Researcher: A methionine flanked by arginines sits on a helix at this site on a putative NAD(P)H nitroreductase from Gammaproteobacteria. The binder is a nanobody, numbered sequentially rather than by an antibody scheme.

Target: MQAMELLLNRNSHPKLTEPVPRGLALERIYQAALRAPDHAGLTPWRFIEFSGKGLDALGEIFAEAQLQQQPGTDIEELNRLRMMPYRAPLLIAVVARIQEHPKVPVSEQLLSAGCAAHALLLAAEAEGFAGIWRSGWLCFDPHVKASLKLAAQDELVGFIYLGTPAGRRKQLPERQLADFVERWV

Starting binder: EVQLVESGGGVVQPGGSLRLSCAASGFDFDEYIMSWVRQAPGKGPEWVSSIAVVGGKTLYADSVKGRFTISRDNSKNTLYLQMNSLRPEDTALYYCARDGDDSDTGSLGRGVTHSSQGTLVTVSS

Predicted starting complex, target first:
Amino acid sequence: MQAMELLLNRNSHPKLTEPVPRGLALERIYQAALRAPDHAGLTPWRFIEFSGKGLDALGEIFAEAQLQQQPGTDIEELNRLRMMPYRAPLLIAVVARIQEHPKVPVSEQLLSAGCAAHALLLAAEAEGFAGIWRSGWLCFDPHVKASLKLAAQDELVGFIYLGTPAGRRKQLPERQLADFVERWV
Amino acid sequence: EVQLVESGGGVVQPGGSLRLSCAASGFDFDEYIMSWVRQAPGKGPEWVSSIAVVGGKTLYADSVKGRFTISRDNSKNTLYLQMNSLRPEDTALYYCARDGDDSDTGSLGRGVTHSSQGTLVTVSS
């Protein structure tokens, strides 16, 4: 795939099925993420991969987080949360591993991990797959973070859902450069 | 408009079988977790079963485990509940439900549930 074609046409795909990236394709996807811009070479990233029974384990963590927030949550909602990882056959949690540094603020380390997450999506499309970056309250929940063994200062950037795209492609948004680009000439 | 229309209810003897269908329209069916819920006369709603978006993952209430099978056919936008070995206590209004909307960037962990009107299943002699 031509690089500009990939960059201009990448879009989120919420319907994701088997097959998933495996073997060399998956290794290249992770290697692309490790190319994220990284001030002072801190490598402020950690990736946690979920598939098969790992999706069950993540779903239980989500249900437990809900119970800690709302102990009276009914079983239907808990079971909905248990099934949230099953929106794709492969998930990658992206963690910003934050450290104190005299020259690199926390915000730059978080941005680097965000660039790594975005690179996972680009590389997956380059390998013939698709994905979507999901976020929300579970990414900020103390129980989820503790269960995934994040250090207290670490941040869960989000979950990258991956697989073979199915169903209709979403239309690319039309955006005007003048809304975002200011020129100082 | 989101529409969920179920069918297949009726009267059946104990030990008998029924298959419920829920036809979905107005949304991308294959992007949602789908569930069956029932409400017996004079009782509150009881969750019966759910099926994930992918992977064939299913969950069942203990009261129906081993007797009921949830499935989906995404090419027909249809959810199914195969009910075997029916008992009088399975008598209820059965309806299907969809989890909340899933945006392009996706909200993780929260959603608004849509549900159908229901089809009556009566298990009696």
């Amino acid at each position: 795939m031509q690089a500009m074609e990939l960059l201009l046409n990448r879009n989120s795909h919420p319907k994701l099925t088997e097959p998933v990236p495996r073997g060399l394709a998956l290794e290249r996807i992770y290697q692309a993420a490790l190319r994220a811009p990284d001030h002072a070479g801190l490598t402020p990233w950690r990736f946690i991969e979920f598939s098969g029974k790992g999706l069950d384990a993540l779903g239980e963590i989500f249900a437990e987080a809900q119970l800690q927030q709302q102990p009276g949550t009914d079983i239907e909602e808990l079971n909905r949360l248990r099934m949230m990882p099953y929106r794709a056959p492969l998930l990658i949690a992206v963690v910003a591993r934050i450290q104190e540094h005299p020259k690199v603020p926390v915000s730059e380390q978080l941005l680097s991990a965000g660039c790594a997450a975005h690179a996972l999506l680009l590389a997956a499309e380059a390998e013939g797959f698709a994905g979507i970056w999901r976020s929300g309250w579970l990414c900020f929940d103390p129980h989820v973070k503790a269960s995934l063994k994040l250090a207290a200062q670490d941040e869960l950037v989000g979950f990258i859902y991956l697989g073979t795209p199915a169903g209709r492609r979403k239309q690319l948004p039309e955006r005007q450069l003048a809304d975002f680009v200011e020129r100082w000439v | 408009e989101v529409q969920l229309v179920e069918s297949g209810g009726g009267v059946v003897q104990p030990g008998g079988s029924l298959r419920l269908s829920c036809a979905a329209s107005g949304f991308d069916f294959d992007e949602y977790i789908m569930s069956w819920v029932r409400q017996a006369p004079g009782k509150g709603p009881e969750w019966v079963s759910s099926i994930a978006v992918v992977g064939g993952k299913t969950l069942y209430a203990d009261s129906v485990k081993g007797r009921f099978t949830i499935s989906r056919d995404n090419s027909k936008n249809t959810l199914y509940l195969q009910m075997n070995s029916l008992r009088p206590e399975d008598t209820a209004l059965y309806y299907c439900a969809r989890d909340g909307d899933d945006s392009d960037t996706g909200s993780l962990g929260r959603g608004v549930t849509h549900s159908s009107q229901g089809t009556l299943v009566t298990v009696s002699s």

How do they meet?

Modeller: The structures are computed, and every binding effect drawn from them is a prediction, not a measurement. Binder Ile33, Ser50 and Leu59 surround target Met83. Binder Val54 and Leu108 form backbone hydrogen bonds with target Tyr86 and Ser135, while binder aspartates pair with target Lys15, Arg87 and Arg134. This is our reference until a design improves on it.

Researcher: What does S50R+V53K do, around CDR2?

Modeller: Predicted binding is weaker. Binder Ser50 and Val53 lie against target Met83 and Arg87, but the new design cannot be placed reliably. Two long, positive side chains may fit poorly beside the target's arginines.

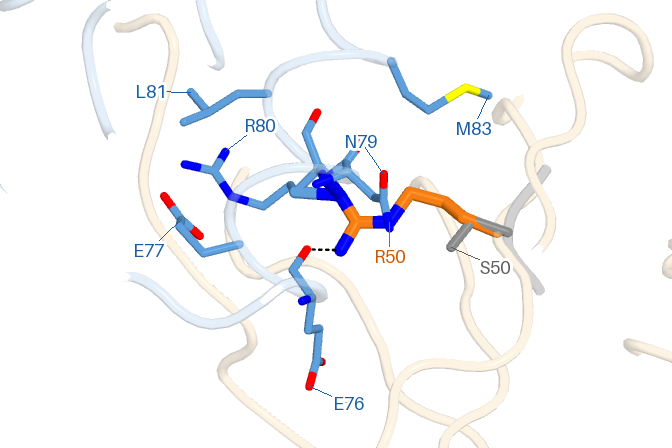
S50R near target Asn79, Arg80 and Met83, with the old side chain gray, the new one orange and target residues blue. Dashes in these pictures mark polar contacts in a single prediction; the text follows the consensus of the predictions, so the two can differ.

Researcher: And G111S, in CDR3?

Modeller: Predicted binding is essentially unchanged, so the reference stays. Serine rests against target Arg80, which glycine only grazes, but binder Glu31 loses its hydrogen bond to target Arg87. Gains and losses may cancel.

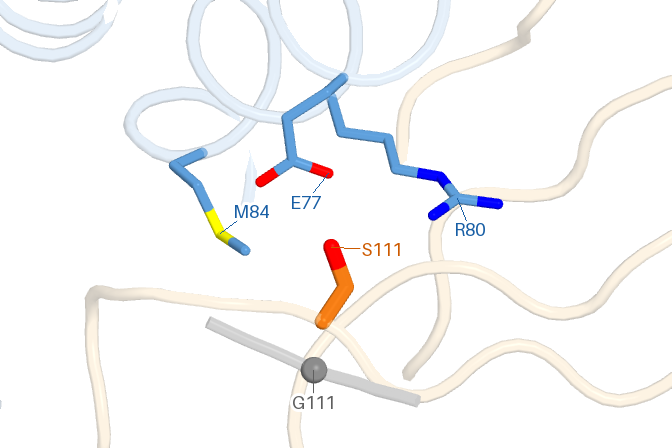
G111S beside target Glu77, Arg80 and Met84.

Researcher: What about A52L, in CDR2?

Modeller: It weakens predicted binding. Binder Ala52 sits against target Tyr86, and leucine may be too large there, though there is no dependable pose to confirm that.

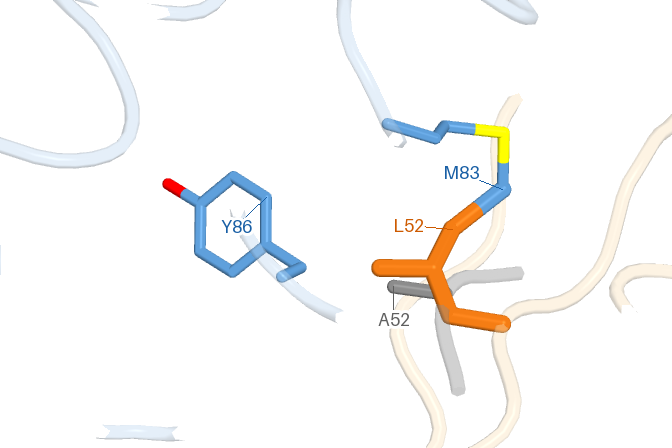
A52L with target Met83 and Tyr86.

Researcher: D104R reverses a charge in CDR3. What follows?

Modeller: Stronger predicted binding, and a new reference. Both side chains touch target Lys170, and binder Leu108 gains contact with target Arg134. The contacts don't readily explain why arginine is preferred beside a lysine.

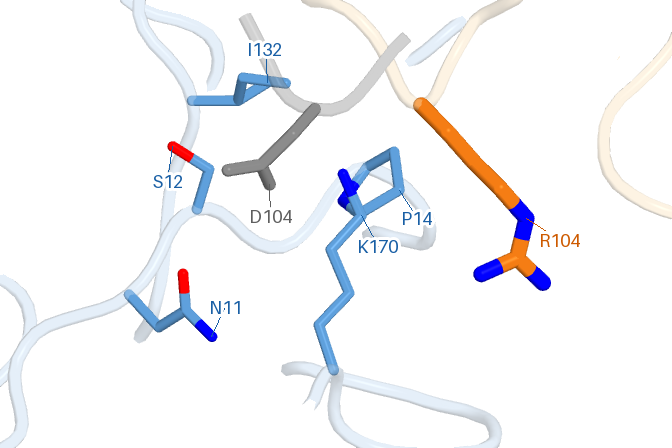
D104R near target Pro14, Ile132 and Lys170.

Researcher: How does G55L+L108W fare, spanning CDR2 and CDR3?

Modeller: Binding is predicted to be stronger, and both swaps carry forward. Where glycine has no lasting contact, binder Leu55 reaches target Glu18, Tyr86 and Pro89. Binder Trp108 keeps the backbone bond to target Ser135 and extends to target Phe62, Phe159 and Tyr161. Either could help by burying nonpolar surface.

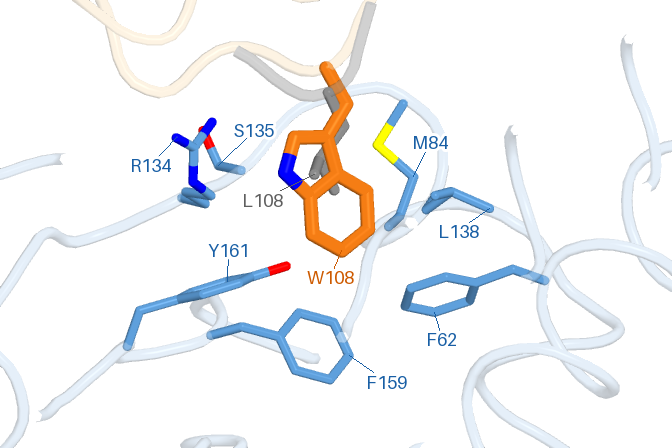
L108W among target Phe62, Ser135, Phe159 and Tyr161.

Researcher: Does R110K, in CDR3, make a difference?

Modeller: Predicted binding stays about level, and the reference keeps arginine. Binder Arg110 hydrogen-bonds to target Gln66 and Gln69 and lies against target Trp137, whereas lysine merely brushes target Glu77. The contacts leave it unclear why that loss costs so little.

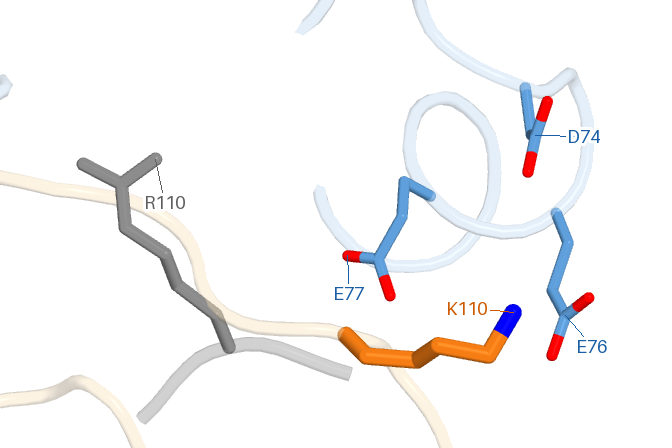
R110K near target Asp74, Glu76 and Glu77, with the old binder overlaid on the new pose.

Researcher: And S103P+S107Y, in the same loop?

Modeller: The pair strengthens predicted binding and joins the reference. Binder position 103 trades contact with target Pro14 for a backbone hydrogen bond to target Arg134. Binder Tyr107 settles against target Gly136, where serine only skims the neighbouring residues. Proline may steady the loop, and glycine leaves room for a ring, but neither swap is tested alone.

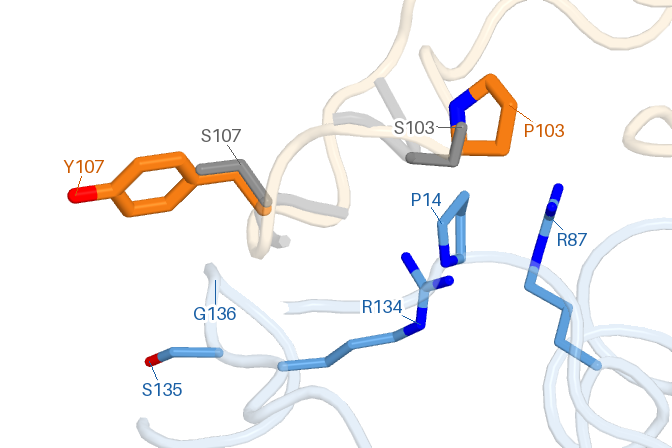
S103P+S107Y with target Pro14, Arg134 and Gly136.

Researcher: What happens with R104D+W108P?

Modeller: Modelled binding is weaker. Binder Arg104 by now touches target Pro14 and hydrogen-bonds with target Arg168 and Lys170, a patch aspartate hardly reaches. Binder Pro108 retains only target Met84 and loses the bond to target Ser135, plausibly because proline has no backbone NH to donate.

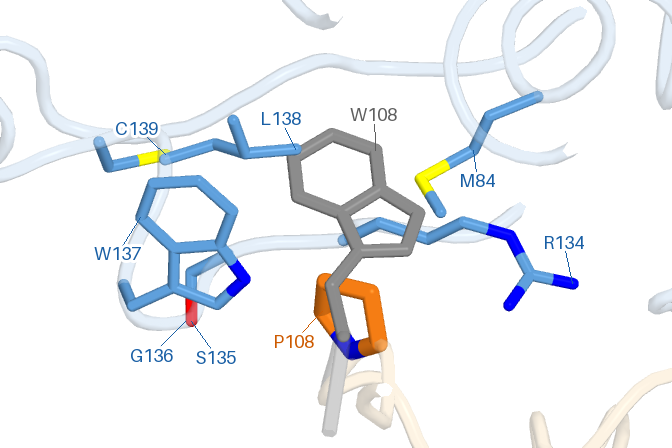
W108P near target Met84, Arg134 and Ser135.

Researcher: What of V53W, back in CDR2?

Modeller: Predicted binding is far weaker. Valine touches target Lys15 and Arg87, while tryptophan spreads over target Met83, Met84, Tyr86 and Arg87. Binder Ala52 meanwhile loses target Met83 and Tyr86, suggesting that the large ring gains its contacts by displacing a neighbour.

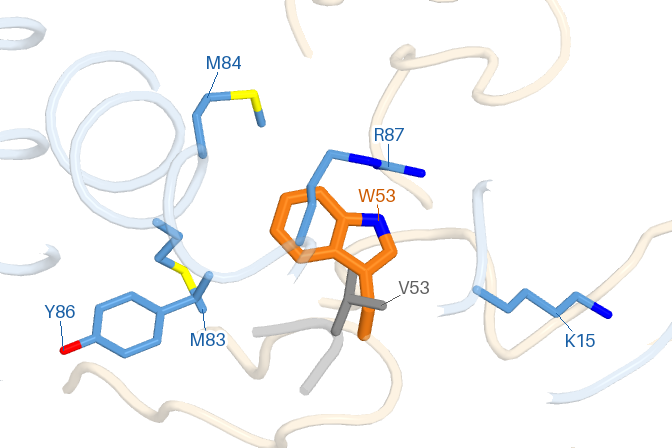
V53W among target Lys15, Met83, Tyr86 and Arg87.

Researcher: How about I33E+K57R, in CDR1 and CDR2?

Modeller: Much weaker binding is predicted. Binder Glu33 still touches target Met83 and adds a salt bridge to target Arg87. Binder Arg57 keeps the bridge to target Asp56 but loses target Met83. Burying a charge against methionine may cost more than the new bridge returns, though either swap could be responsible.

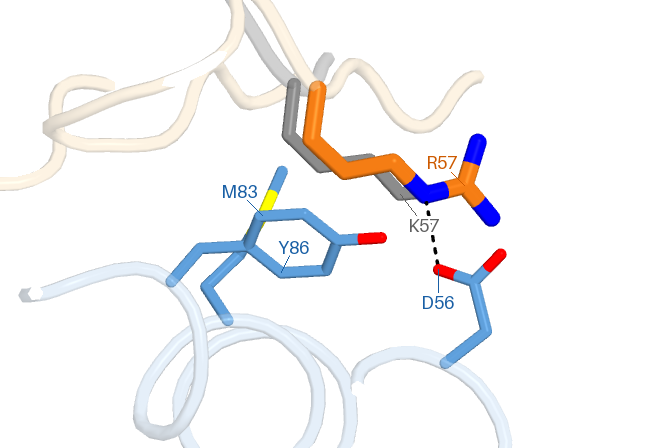
K57R with target Asp56, Met83 and Tyr86.

Researcher: And S35I+T105Y, just after CDR1 and within CDR3?

Modeller: This design is predicted to bind more weakly. Binder position 35 scarcely meets target Glu76 either way. Binder Thr105 has a backbone hydrogen bond to target Arg134 that tyrosine lacks, and binder Arg104 loses its bond to target Arg168, so the loop may shift.

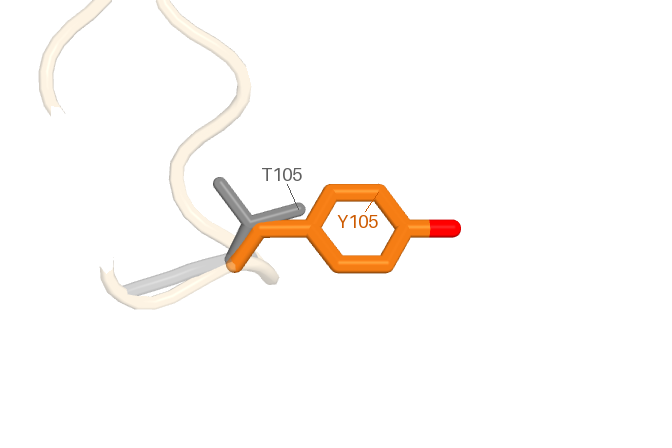
T105Y, with no target residue close enough to be drawn.

Researcher: What comes of R104I+W108I?

Modeller: Predicted binding weakens. Binder Ile104 touches only target Lys170, giving up arginine's hydrogen bonds. Binder Ile108 keeps target Met84, Arg134 and Ser135 but no longer reaches the aromatic residues. This design alone cannot say which loss matters.

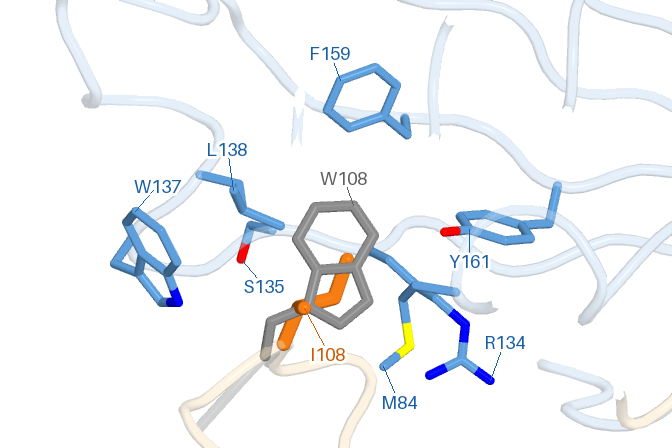
W108I near target Met84, Arg134, Phe159 and Tyr161.

Researcher: What about T105L+R110W, both in CDR3?

Modeller: Computed binding is far weaker. Binder Leu105 loses threonine's bond to target Arg134 and finds no stable partner. Binder Trp110 lies against target Gln66, Glu77 and Trp137 without arginine's hydrogen bonds. Since R110K sheds those bonds at little cost, the change at 105 or tryptophan's bulk seems the likelier cause.

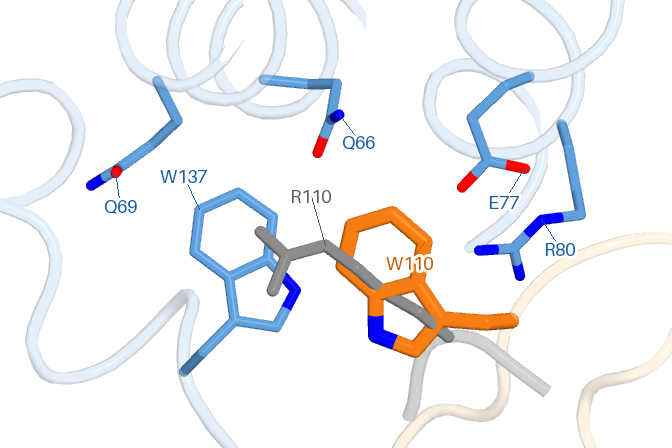
R110W among target Gln66, Gln69, Glu77 and Trp137.

Researcher: I33V removes a single carbon. What is the result?

Modeller: Weaker predicted binding. Valine still touches target Met83, perhaps less snugly. CDR3 contacts also change: binder Asp101 leaves target Arg80 for target Arg87 and Arg134, and binder Pro103 loses its hydrogen bond.

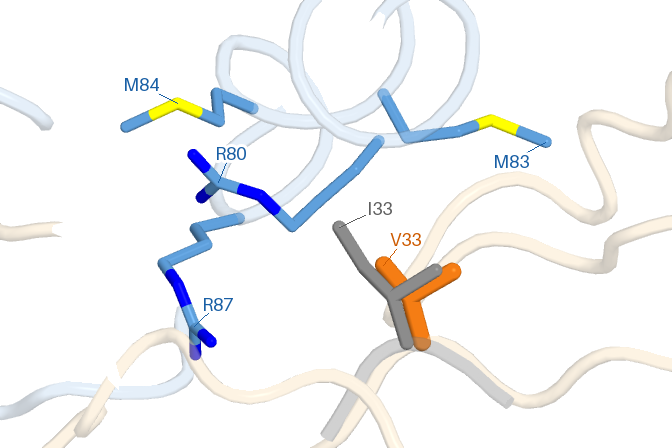
I33V beside target Arg80, Met83 and Arg87.

Researcher: And S35T+V53W?

Modeller: Binding comes out much weaker in the prediction. Binder Thr35, like serine, hardly reaches target Glu76. With Trp53, binder Ala52 again loses its contacts, and binder Val54 loses its backbone bond to target Tyr86. The resemblance to V53W alone points to tryptophan.

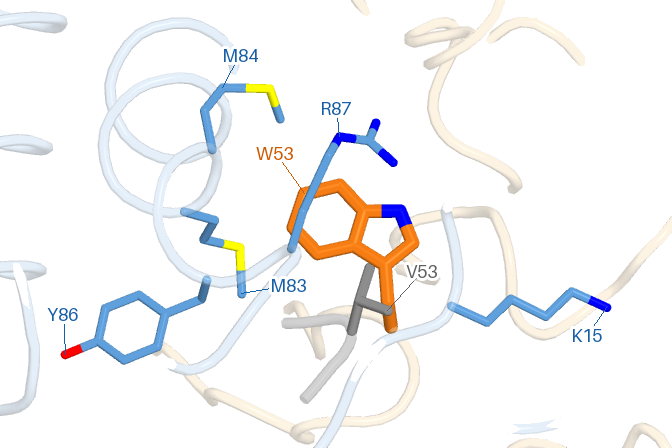
V53W with target Met83, Met84, Tyr86 and Arg87.

Researcher: What does W108I do by itself?

Modeller: Predicted binding is stronger, making this the reference. Isoleucine gives up the aromatic contacts but keeps target Met84 and Arg134 and the backbone bond to target Ser135. Binder Gly109 and Gly111 gain backbone hydrogen bonds to target Arg80 and Glu77, so the smaller side chain may let the loop settle. This also implicates R104I in the earlier pair.

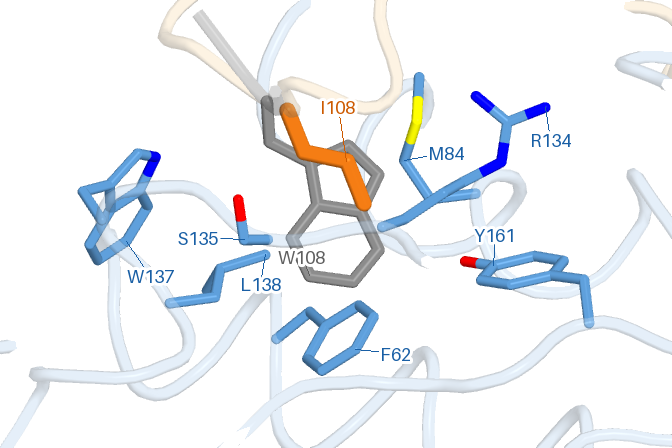
W108I among target Phe62, Met84, Arg134 and Ser135.

Researcher: How does R104N+G109A compare?

Modeller: It makes predicted binding far weaker. Binder Asn104 only grazes target Pro14 and Lys170, and binder Ala109 loses glycine's backbone bonds to target Arg80 and Trp137. Asparagine may be too short, and alanine may disturb a turn that needs glycine; their effects aren't separated.

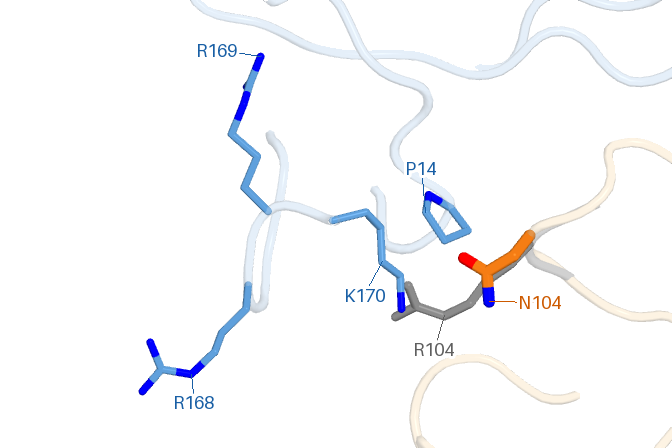
R104N near target Pro14, Arg168 and Lys170.

Researcher: Which design is best overall?

Modeller: The one carrying G55L+S103P+D104R+S107Y+L108I relative to the start. Its predicted binding is far stronger, and its interface is modelled with confidence.

Final binder: EVQLVESGGGVVQPGGSLRLSCAASGFDFDEYIMSWVRQAPGKGPEWVSSIAVVLGKTLYADSVKGRFTISRDNSKNTLYLQMNSLRPEDTALYYCARDGDDPRTGYIGRGVTHSSQGTLVTVSS

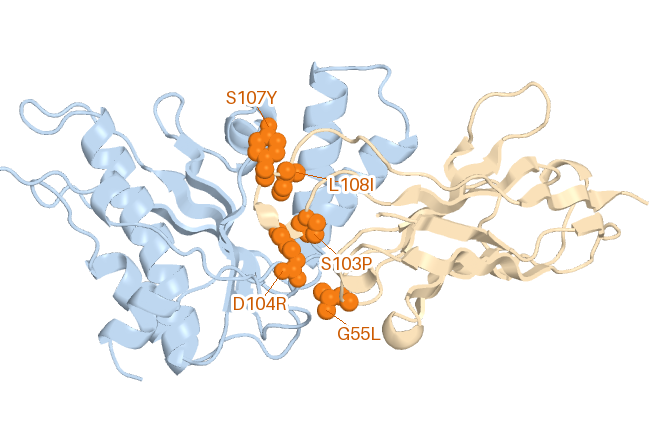
The whole final complex, with the target pale blue, the binder pale orange and side chains that differ from the start as orange spheres.

Researcher: So what does this target want from a binder?

Modeller: Around target Met83 and Tyr86, the predictions favor a close, mostly nonpolar fit: binder isoleucine at 33, small residues at 52 and 53, and the Val54 backbone bond, with Leu55 at the edge. Along target Arg134 to Trp137, they favor a CDR3 that bonds through its backbone, with isoleucine over tryptophan at 108. Binder Pro103, Thr105, Tyr107 and Gly109 belong to that arrangement, though their support, like Leu55's, comes from paired swaps. At binder 104 they favor arginine, which reaches the backbone of target Arg168 despite the like charge.

They disfavor bulk at binder 52 or 53, shorter side chains at 33 or 104, and probably a charge at 33 or proline at 108. Extra side-chain contacts seem worth little when they cost the neighbours their packing or backbone bonds.